# A nanobody against a putative Leptonema lipoprotein

The target was a putative lipoprotein from Leptonema.

Target sequence: MARILVLAILTLLFTACHDPVEQKCLKICDKVVQCAASDQGAELQTRVRISCMDGCTIHQADILECYNENMECETLGKCMFNAIMSQY

Starting nanobody, numbered sequentially rather than by an antibody scheme: QVQLVESGGGLVQAGGSLKVSCAASGRIFVLHAMAWFRQAPGKEREFVSGITVSGSTKYADSVKGRFTISRDNTKNTVSLQMDSLKPEDTAVYYCAAEFSFTVDGDFEKPAQYWGQGTQVTVSS

Backbone model:
Amino acid sequence: MARILVLAILTLLFTACHDPVEQKCLKICDKVVQCAASDQGAELQTRVRISCMDGCTIHQADILECYNENMECETLGKCMFNAIMSQY
Amino acid sequence: QVQLVESGGGLVQAGGSLKVSCAASGRIFVLHAMAWFRQAPGKEREFVSGITVSGSTKYADSVKGRFTISRDNTKNTVSLQMDSLKPEDTAVYYCAAEFSFTVDGDFEKPAQYWGQGTQVTVSS
């Protein structure tokens, strides 16, 4: 009973692709795509989104220290740049 | 949208120097790896130099020690200083940009944005 329930919960987390970190990064990266690639076709926008998601999930804590949903694109860029550079 | 405009091309004698520049218009320039490619008549486009988001640089072996890439995130520009120019450096030089949310650029992937190119001609 408990082992099956724990396995089902773990499976849902992996298959749902909607844990709290990913949900915040999805919203952040939608805005990044709007800022960097809004005039581009779906293929380019998808490449930008994938690159953003890879970095956002690694650097989420640092991004969230400066991120807000109303940021202008340049401010968002500085926020995310500083989050990346915090490891160096 | 990101638009790239190259400038500074021209005619120079062998052994001379030239600086080409690329002005980027658009958003989130700091999150783009930047590169220079060139294409000589009858040849395939080739990588010349790249600079990552973190400022790390890469050079093709044929230009190492002669060319220097730099970026200015305040002016949204990337530049290529070309010294000790040779006739085989004659080409159209293209600025390219790739969005990268990591500090490690990958210049093997096709670039997302390209400029129109600037002609560099090195006479013997």

All structures and outcomes here were computed, so statements about binding describe the predicted quality of an interface that no experiment has tested.

## CDR3 and its flanks

The first step, Y113L at the end of the binder's CDR3, weakened predicted binding. Y113 had hydrogen-bonded to the backbone of target A36 and rested against target Q40 and L44, whereas the leucine variant could not be placed with confidence. Leucine has neither the hydroxyl nor the reach of tyrosine, and either loss may have mattered. The starting design remained the parent, the best design so far and the basis for the next change.

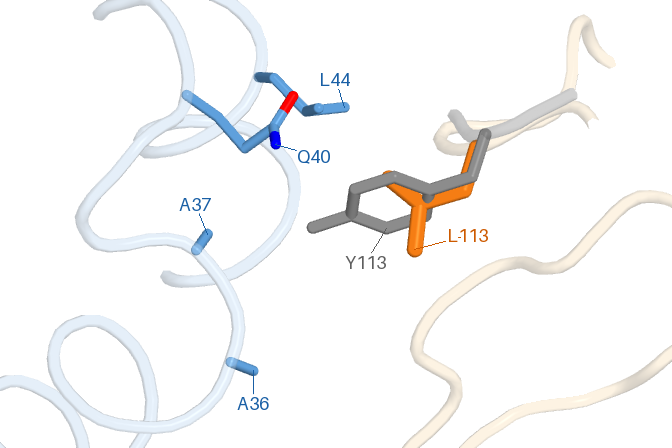
Y113L near target A36, Q40 and L44, with the old side chain in gray, the new one in orange and target residues in blue. Dashes in these pictures mark polar contacts in a single prediction; the text counts only contacts that most of the models share.

E98D, near the start of CDR3, was also expected to hurt and was dropped. Binder E98 had formed a salt bridge with target R47, and no reliable pose emerged with aspartate. The charge was the same but the side chain was a methylene shorter, suggesting that the carboxylate needed the full reach of glutamate.

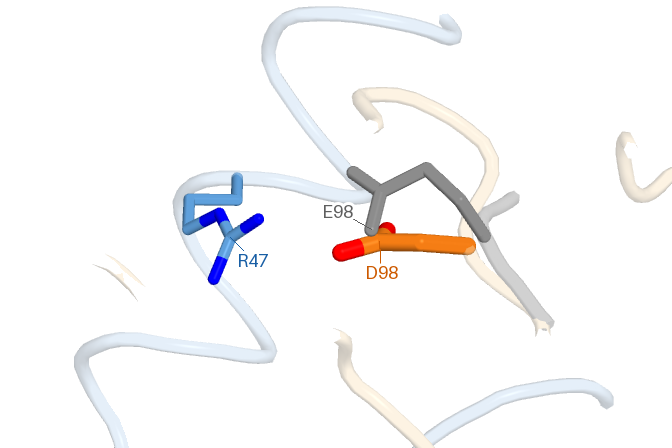
E98D laid onto the parent's pose, beside target R47.

F101M, further along CDR3, made the nanobody more likely to bind, by the model. The phenylalanine had touched target C52, G55, C56, I63, M80 and I84. Methionine kept G55, M80 and I84 of that set and added target S51. A flexible, nonpolar chain may have fitted this helical surface more comfortably than a rigid ring. This variant became the parent.

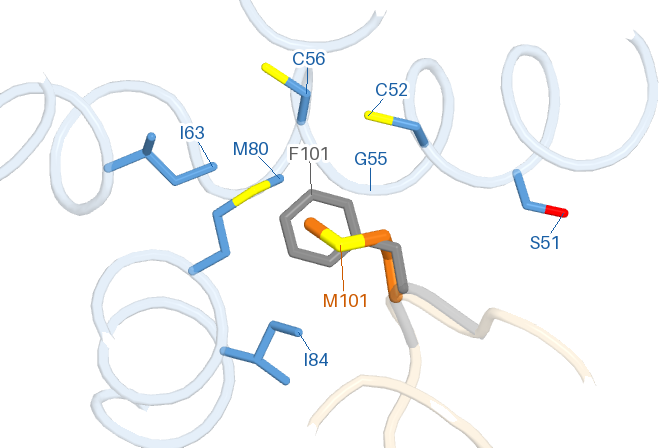
F101M among target S51, C52, G55, C56, I63, M80 and I84.

At the same position, M101R was predicted to be strongly deleterious. The methionine's contacts with target S51, G55, M80 and I84 gave way to an uncertain pose. Arginine is also long and flexible, but its charge would probably be costly to bury beside the target's nonpolar side chains. Methionine stayed.

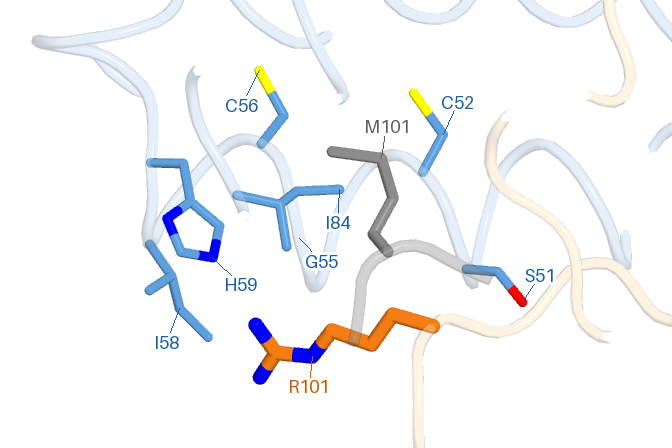
M101R laid onto the parent's pose, near target S51, G55, H59 and I84.

## CDR1, CDR2 and the surface around target F81

With L31F in CDR1, predicted binding was much weaker, and the change was discarded. Leucine had lain against target M80 and F81, but the model could not settle on a placement for the variant. Both residues are hydrophobic, so the size or shape of the ring was the likelier problem.

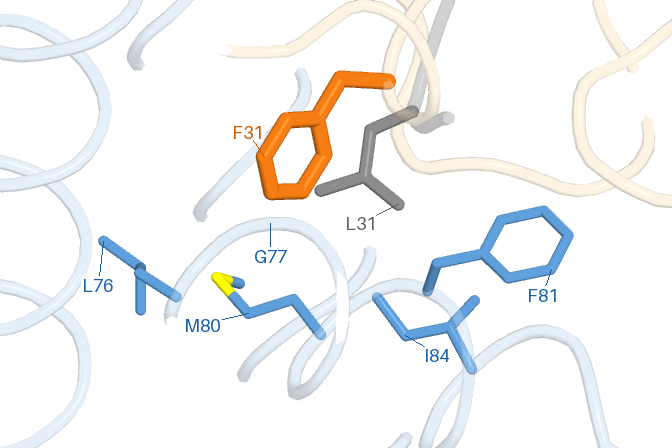
L31F beside target G77, M80 and F81.

The next step combined V53M in CDR2 with M101T in CDR3 and was expected to hurt. Binder M53 kept the valine's contact with target F81 and extended to target I84. Binder T101 hydrogen-bonded to the target backbone at S51 and G55 and still touched G55 and I84, but no longer reached target M80. The polar bonds may not have repaid the lost nonpolar packing, although neither change was tested alone. Neither was kept.

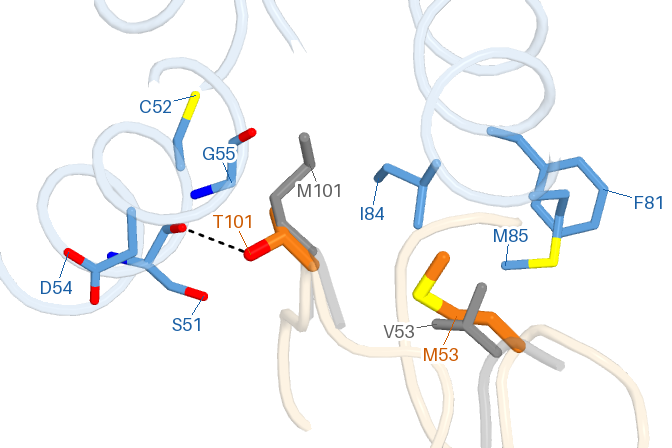
V53M and M101T with target S51, G55, F81 and I84.

I28Y in CDR1 strengthened predicted binding and was carried forward. In the parent, isoleucine had touched target V32 and G77. Tyrosine spread across target C35, A36, C73, G77 and M80 and hydrogen-bonded to the backbone of C73. A broad ring with a polar tip plausibly suited this mix of nonpolar surface and accessible backbone.

Other contacts adjusted as well. Binder R27 gained a hydrogen bond to the backbone of target C35, and the backbone of binder F99 gained one to target S51. Meanwhile binder V30 left target G77, and binder Y113 lost its bond to target A36 and its contact with target Q40.

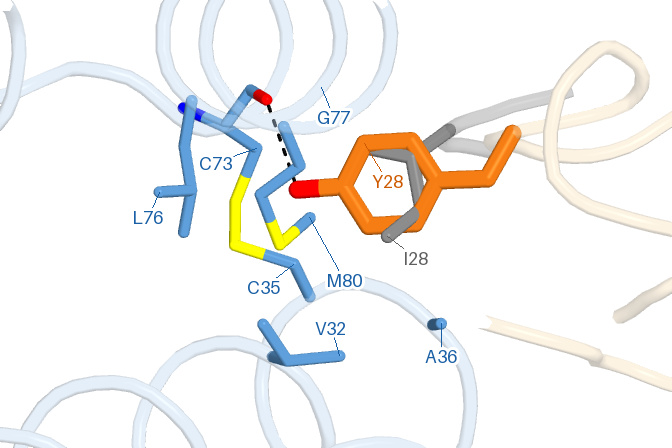
I28Y among target V32, C35, A36, C73, G77 and M80.

## CDR3 beside target R47 and S51

Q112A, late in CDR3, was predicted to be beneficial and joined the parent. Glutamine had leaned on target L44 and R47, which alanine only grazed. Elsewhere, binder V53 gained contact with target I84 and binder Y28 lost contact with target M80. These contacts do not readily explain the gain, though a smaller residue may have eased crowding near target R47.

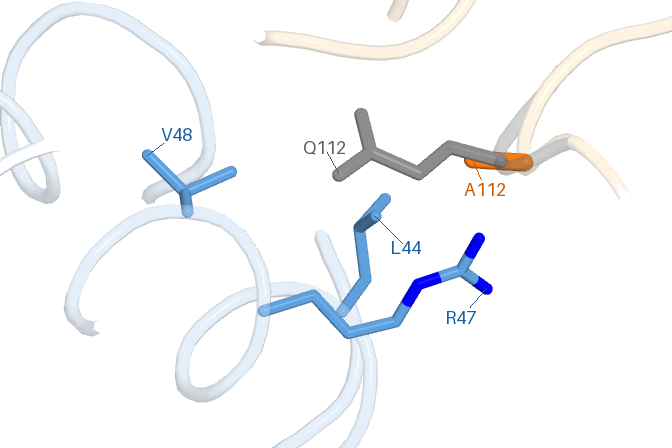
Q112A beside target L44, R47 and V48.

Making E98N and V103E together in CDR3 left the nanobody far less likely to bind, by the model, and both were dropped. In the parent, E98 had paired with target R47, while V103 had no consistent partner. The variant had no dependable pose. Neutral asparagine cannot form a salt bridge, which offers one explanation, but the new charge at binder position 103 could also have contributed.

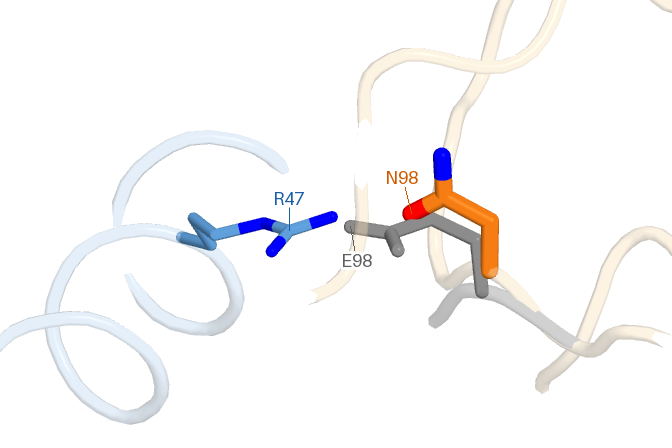
E98N laid onto the parent's pose, with target R47.

Another CDR3 pair, E98D and S100G, was expected to hurt greatly and was set aside. The parent had the E98 salt bridge to target R47 and a glancing contact from S100 to target S51, whereas the variant's placement was uncertain. Aspartate had already been unfavorable alone in an earlier parent, and glycine may have added to the cost by loosening the loop.

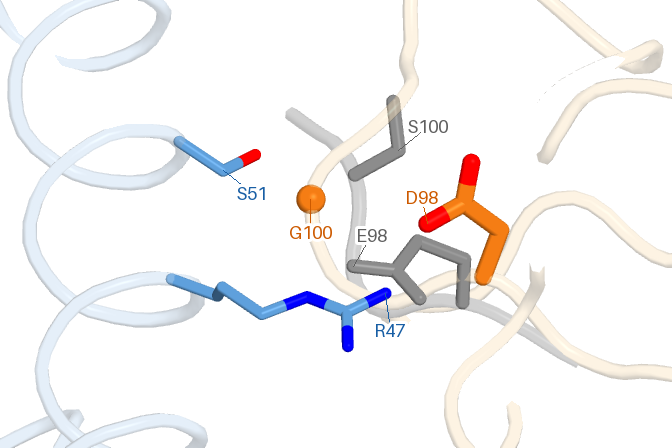
E98D and S100G laid onto the parent's pose, near target R47 and S51.

M101F restored the original CDR3 residue and gave weaker predicted binding, so methionine was retained. Both residues made a backbone hydrogen bond to target S51 and touched target C52, G55, M80 and I84. Phenylalanine also reached target C56 and I63. Methionine had now been preferred in two backgrounds, suggesting that ease of fit mattered more here than breadth of contact.

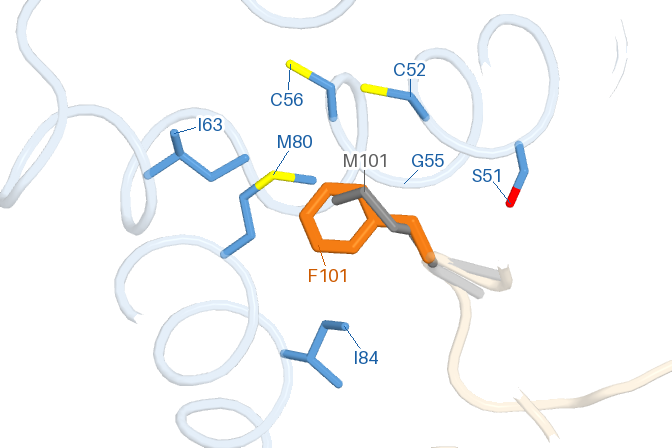
M101F among target S51, C52, G55, C56, I63, M80 and I84.

## Target L44 and the stretch from M80 to Y88

L31I in CDR1, together with Y113H in CDR3, was predicted to be strongly deleterious, leaving the parent unchanged. Binder L31 had contacted target M80 and F81, and binder Y113 had contacted target L44. No trustworthy arrangement was found for the variant. Isoleucine branches closer to the backbone than leucine, and histidine is smaller and more polar than tyrosine, so either could have disturbed the packing.

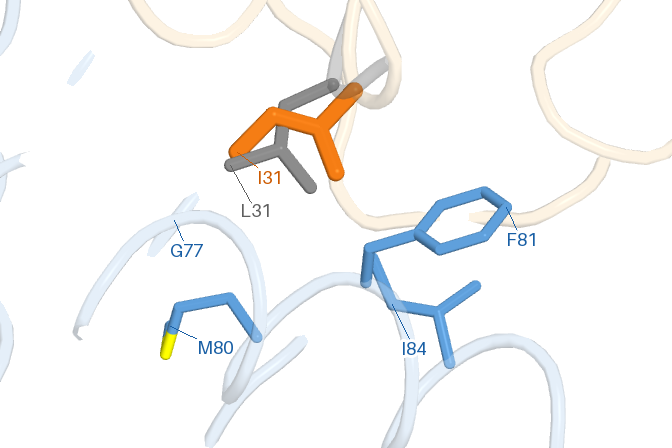
L31I near target G77, M80, F81 and I84.

S54T in CDR2 was expected to help and was adopted. Serine had only brushed target M85, whereas threonine settled against both M85 and Y88 of the target. Binder V103 also came into contact with that tyrosine. Threonine keeps the hydroxyl and adds a methyl group, which probably supplied the nonpolar surface needed to meet these side chains.

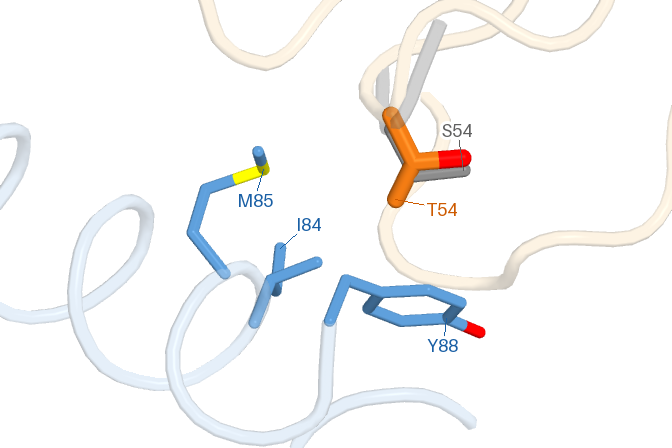
Binder S54T beside target I84, M85 and Y88.

## CDR3 along the helix bearing target R47 and V48

The CDR3 changes E98K and A111L together made predicted binding much weaker, and the pair was rejected. Binder E98 had formed the salt bridge with target R47, and binder A111 had lain just within reach of the same arginine. Neither replacement held a stable contact, and the backbone hydrogen bond from binder P110 to target R47 disappeared too. Placing a positive lysine opposite the arginine was a plausible cause, though this step did not separate the changes.

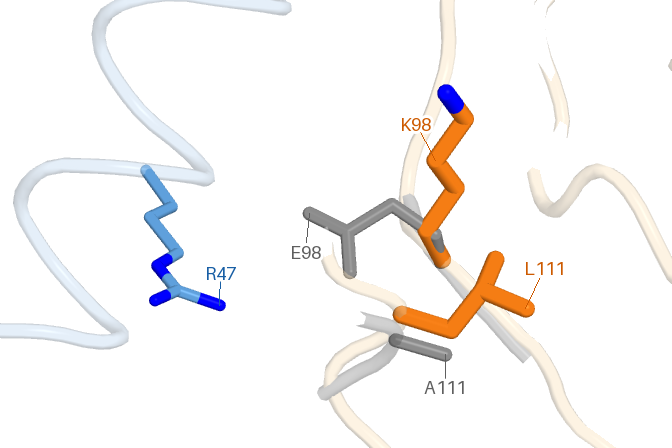
E98K and A111L with target R47.

F99W in CDR3 made the design far less likely to bind, by the model, and phenylalanine stayed. Its ring had nestled among target V32, V48, S51 and C52. Tryptophan touched target A36 and V48, with a backbone hydrogen bond to target S51, and the nanobody shifted on the target. Binder V53 lost target I84, and binder M101 lost target G55 and M80. The larger indole apparently could not fit without pulling other residues away from their partners.

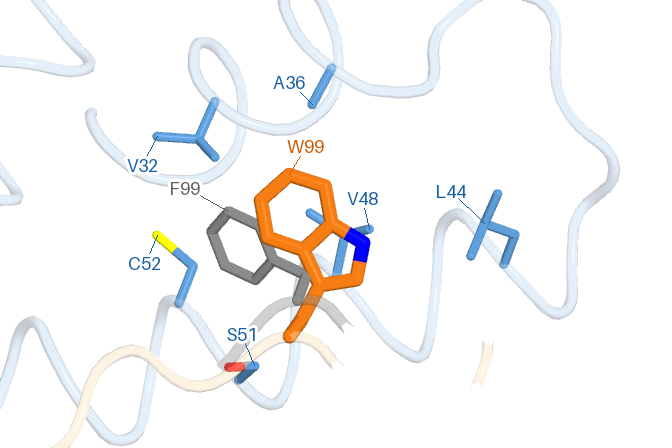
F99W among target V32, A36, V48, S51 and C52.

A111D in CDR3 was expected to hurt badly and was not kept. Like alanine, aspartate scarcely touched target R47, but that arginine now lost both its salt bridge with binder E98 and its hydrogen bond to the backbone of binder P110. An acid near an arginine might look attractive, yet here it seems to have upset an existing arrangement without supplying a replacement.

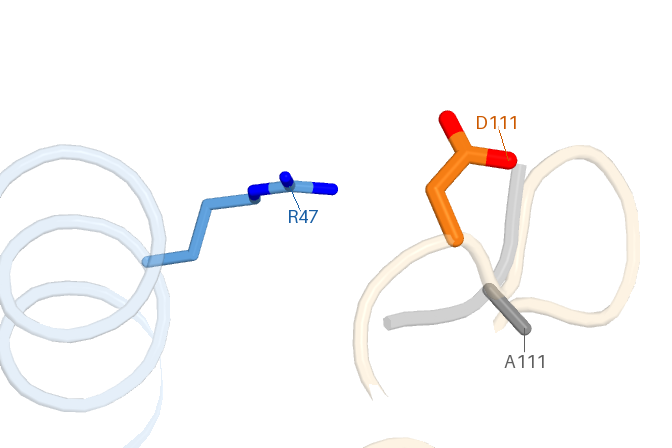
A111D beside target R47.

G105F and A111L, both in CDR3, were together predicted to be beneficial and were carried forward. Binder position 105 had no persistent target contact before or after, and leucine at 111 skimmed target R47 much as alanine had. The new contact was between binder A112 and target L44. The contacts leave the gain largely unexplained, although an effect on loop shape is possible, and neither change can take the credit alone. That leucine was tolerated here points toward E98K as the main liability in the earlier pairing.

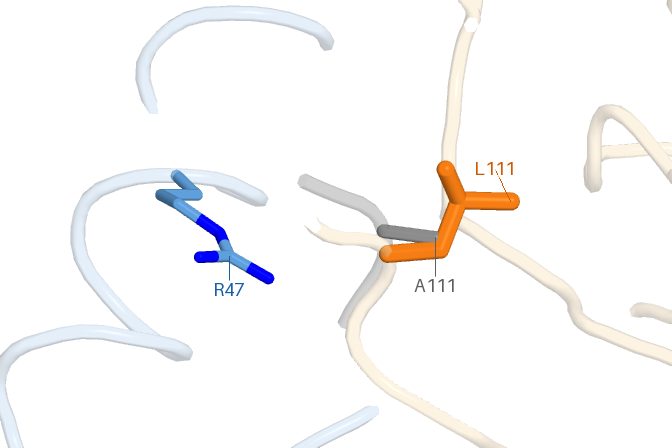
A111L beside target R47.

## The interface as a whole

The best design carried I28Y, S54T, F101M, G105F, A111L and Q112A. Its predicted binding was much stronger than that of the starting nanobody, and its interface was modelled with confidence.

Final sequence: QVQLVESGGGLVQAGGSLKVSCAASGRYFVLHAMAWFRQAPGKEREFVSGITVTGSTKYADSVKGRFTISRDNTKNTVSLQMDSLKPEDTAVYYCAAEFSMTVDFDFEKPLAYWGQGTQVTVSS

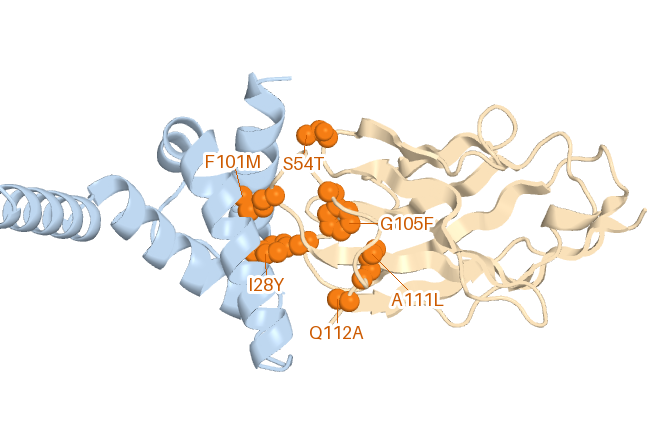
The final complex, with the target in pale blue, the binder in pale orange and side chains that differ from the start as orange spheres.

The predictions favored a largely nonpolar interface with closely matched side chains. In CDR3, this meant phenylalanine at 99 against target V32, V48, S51 and C52, and flexible methionine at 101 against target C52, G55, M80 and I84. In CDR1, it meant tyrosine at 28, able both to pack and to bond to the backbone of target C73, and leucine at 31 against target M80 and F81. Binder R27 bonded to the backbone of target C35, binder V30 and V53 also met target F81, and threonine at binder position 54 extended the interface to target M85 and Y88.

Beside this surface, the predictions favored glutamate at binder position 98, with the charge and length to pair with target R47. Near target L44, they preferred a small alanine at binder position 112 and tyrosine at 113. Binder F105 and L111 were supported only as a pair.

The changes to avoid in the binder, by the model, were extra bulk at 31 or 99, arginine or a return to phenylalanine at 101, leucine at 113 and aspartate at 111. Every variant that shortened, neutralized or reversed the acid at 98 was also predicted to bind more weakly.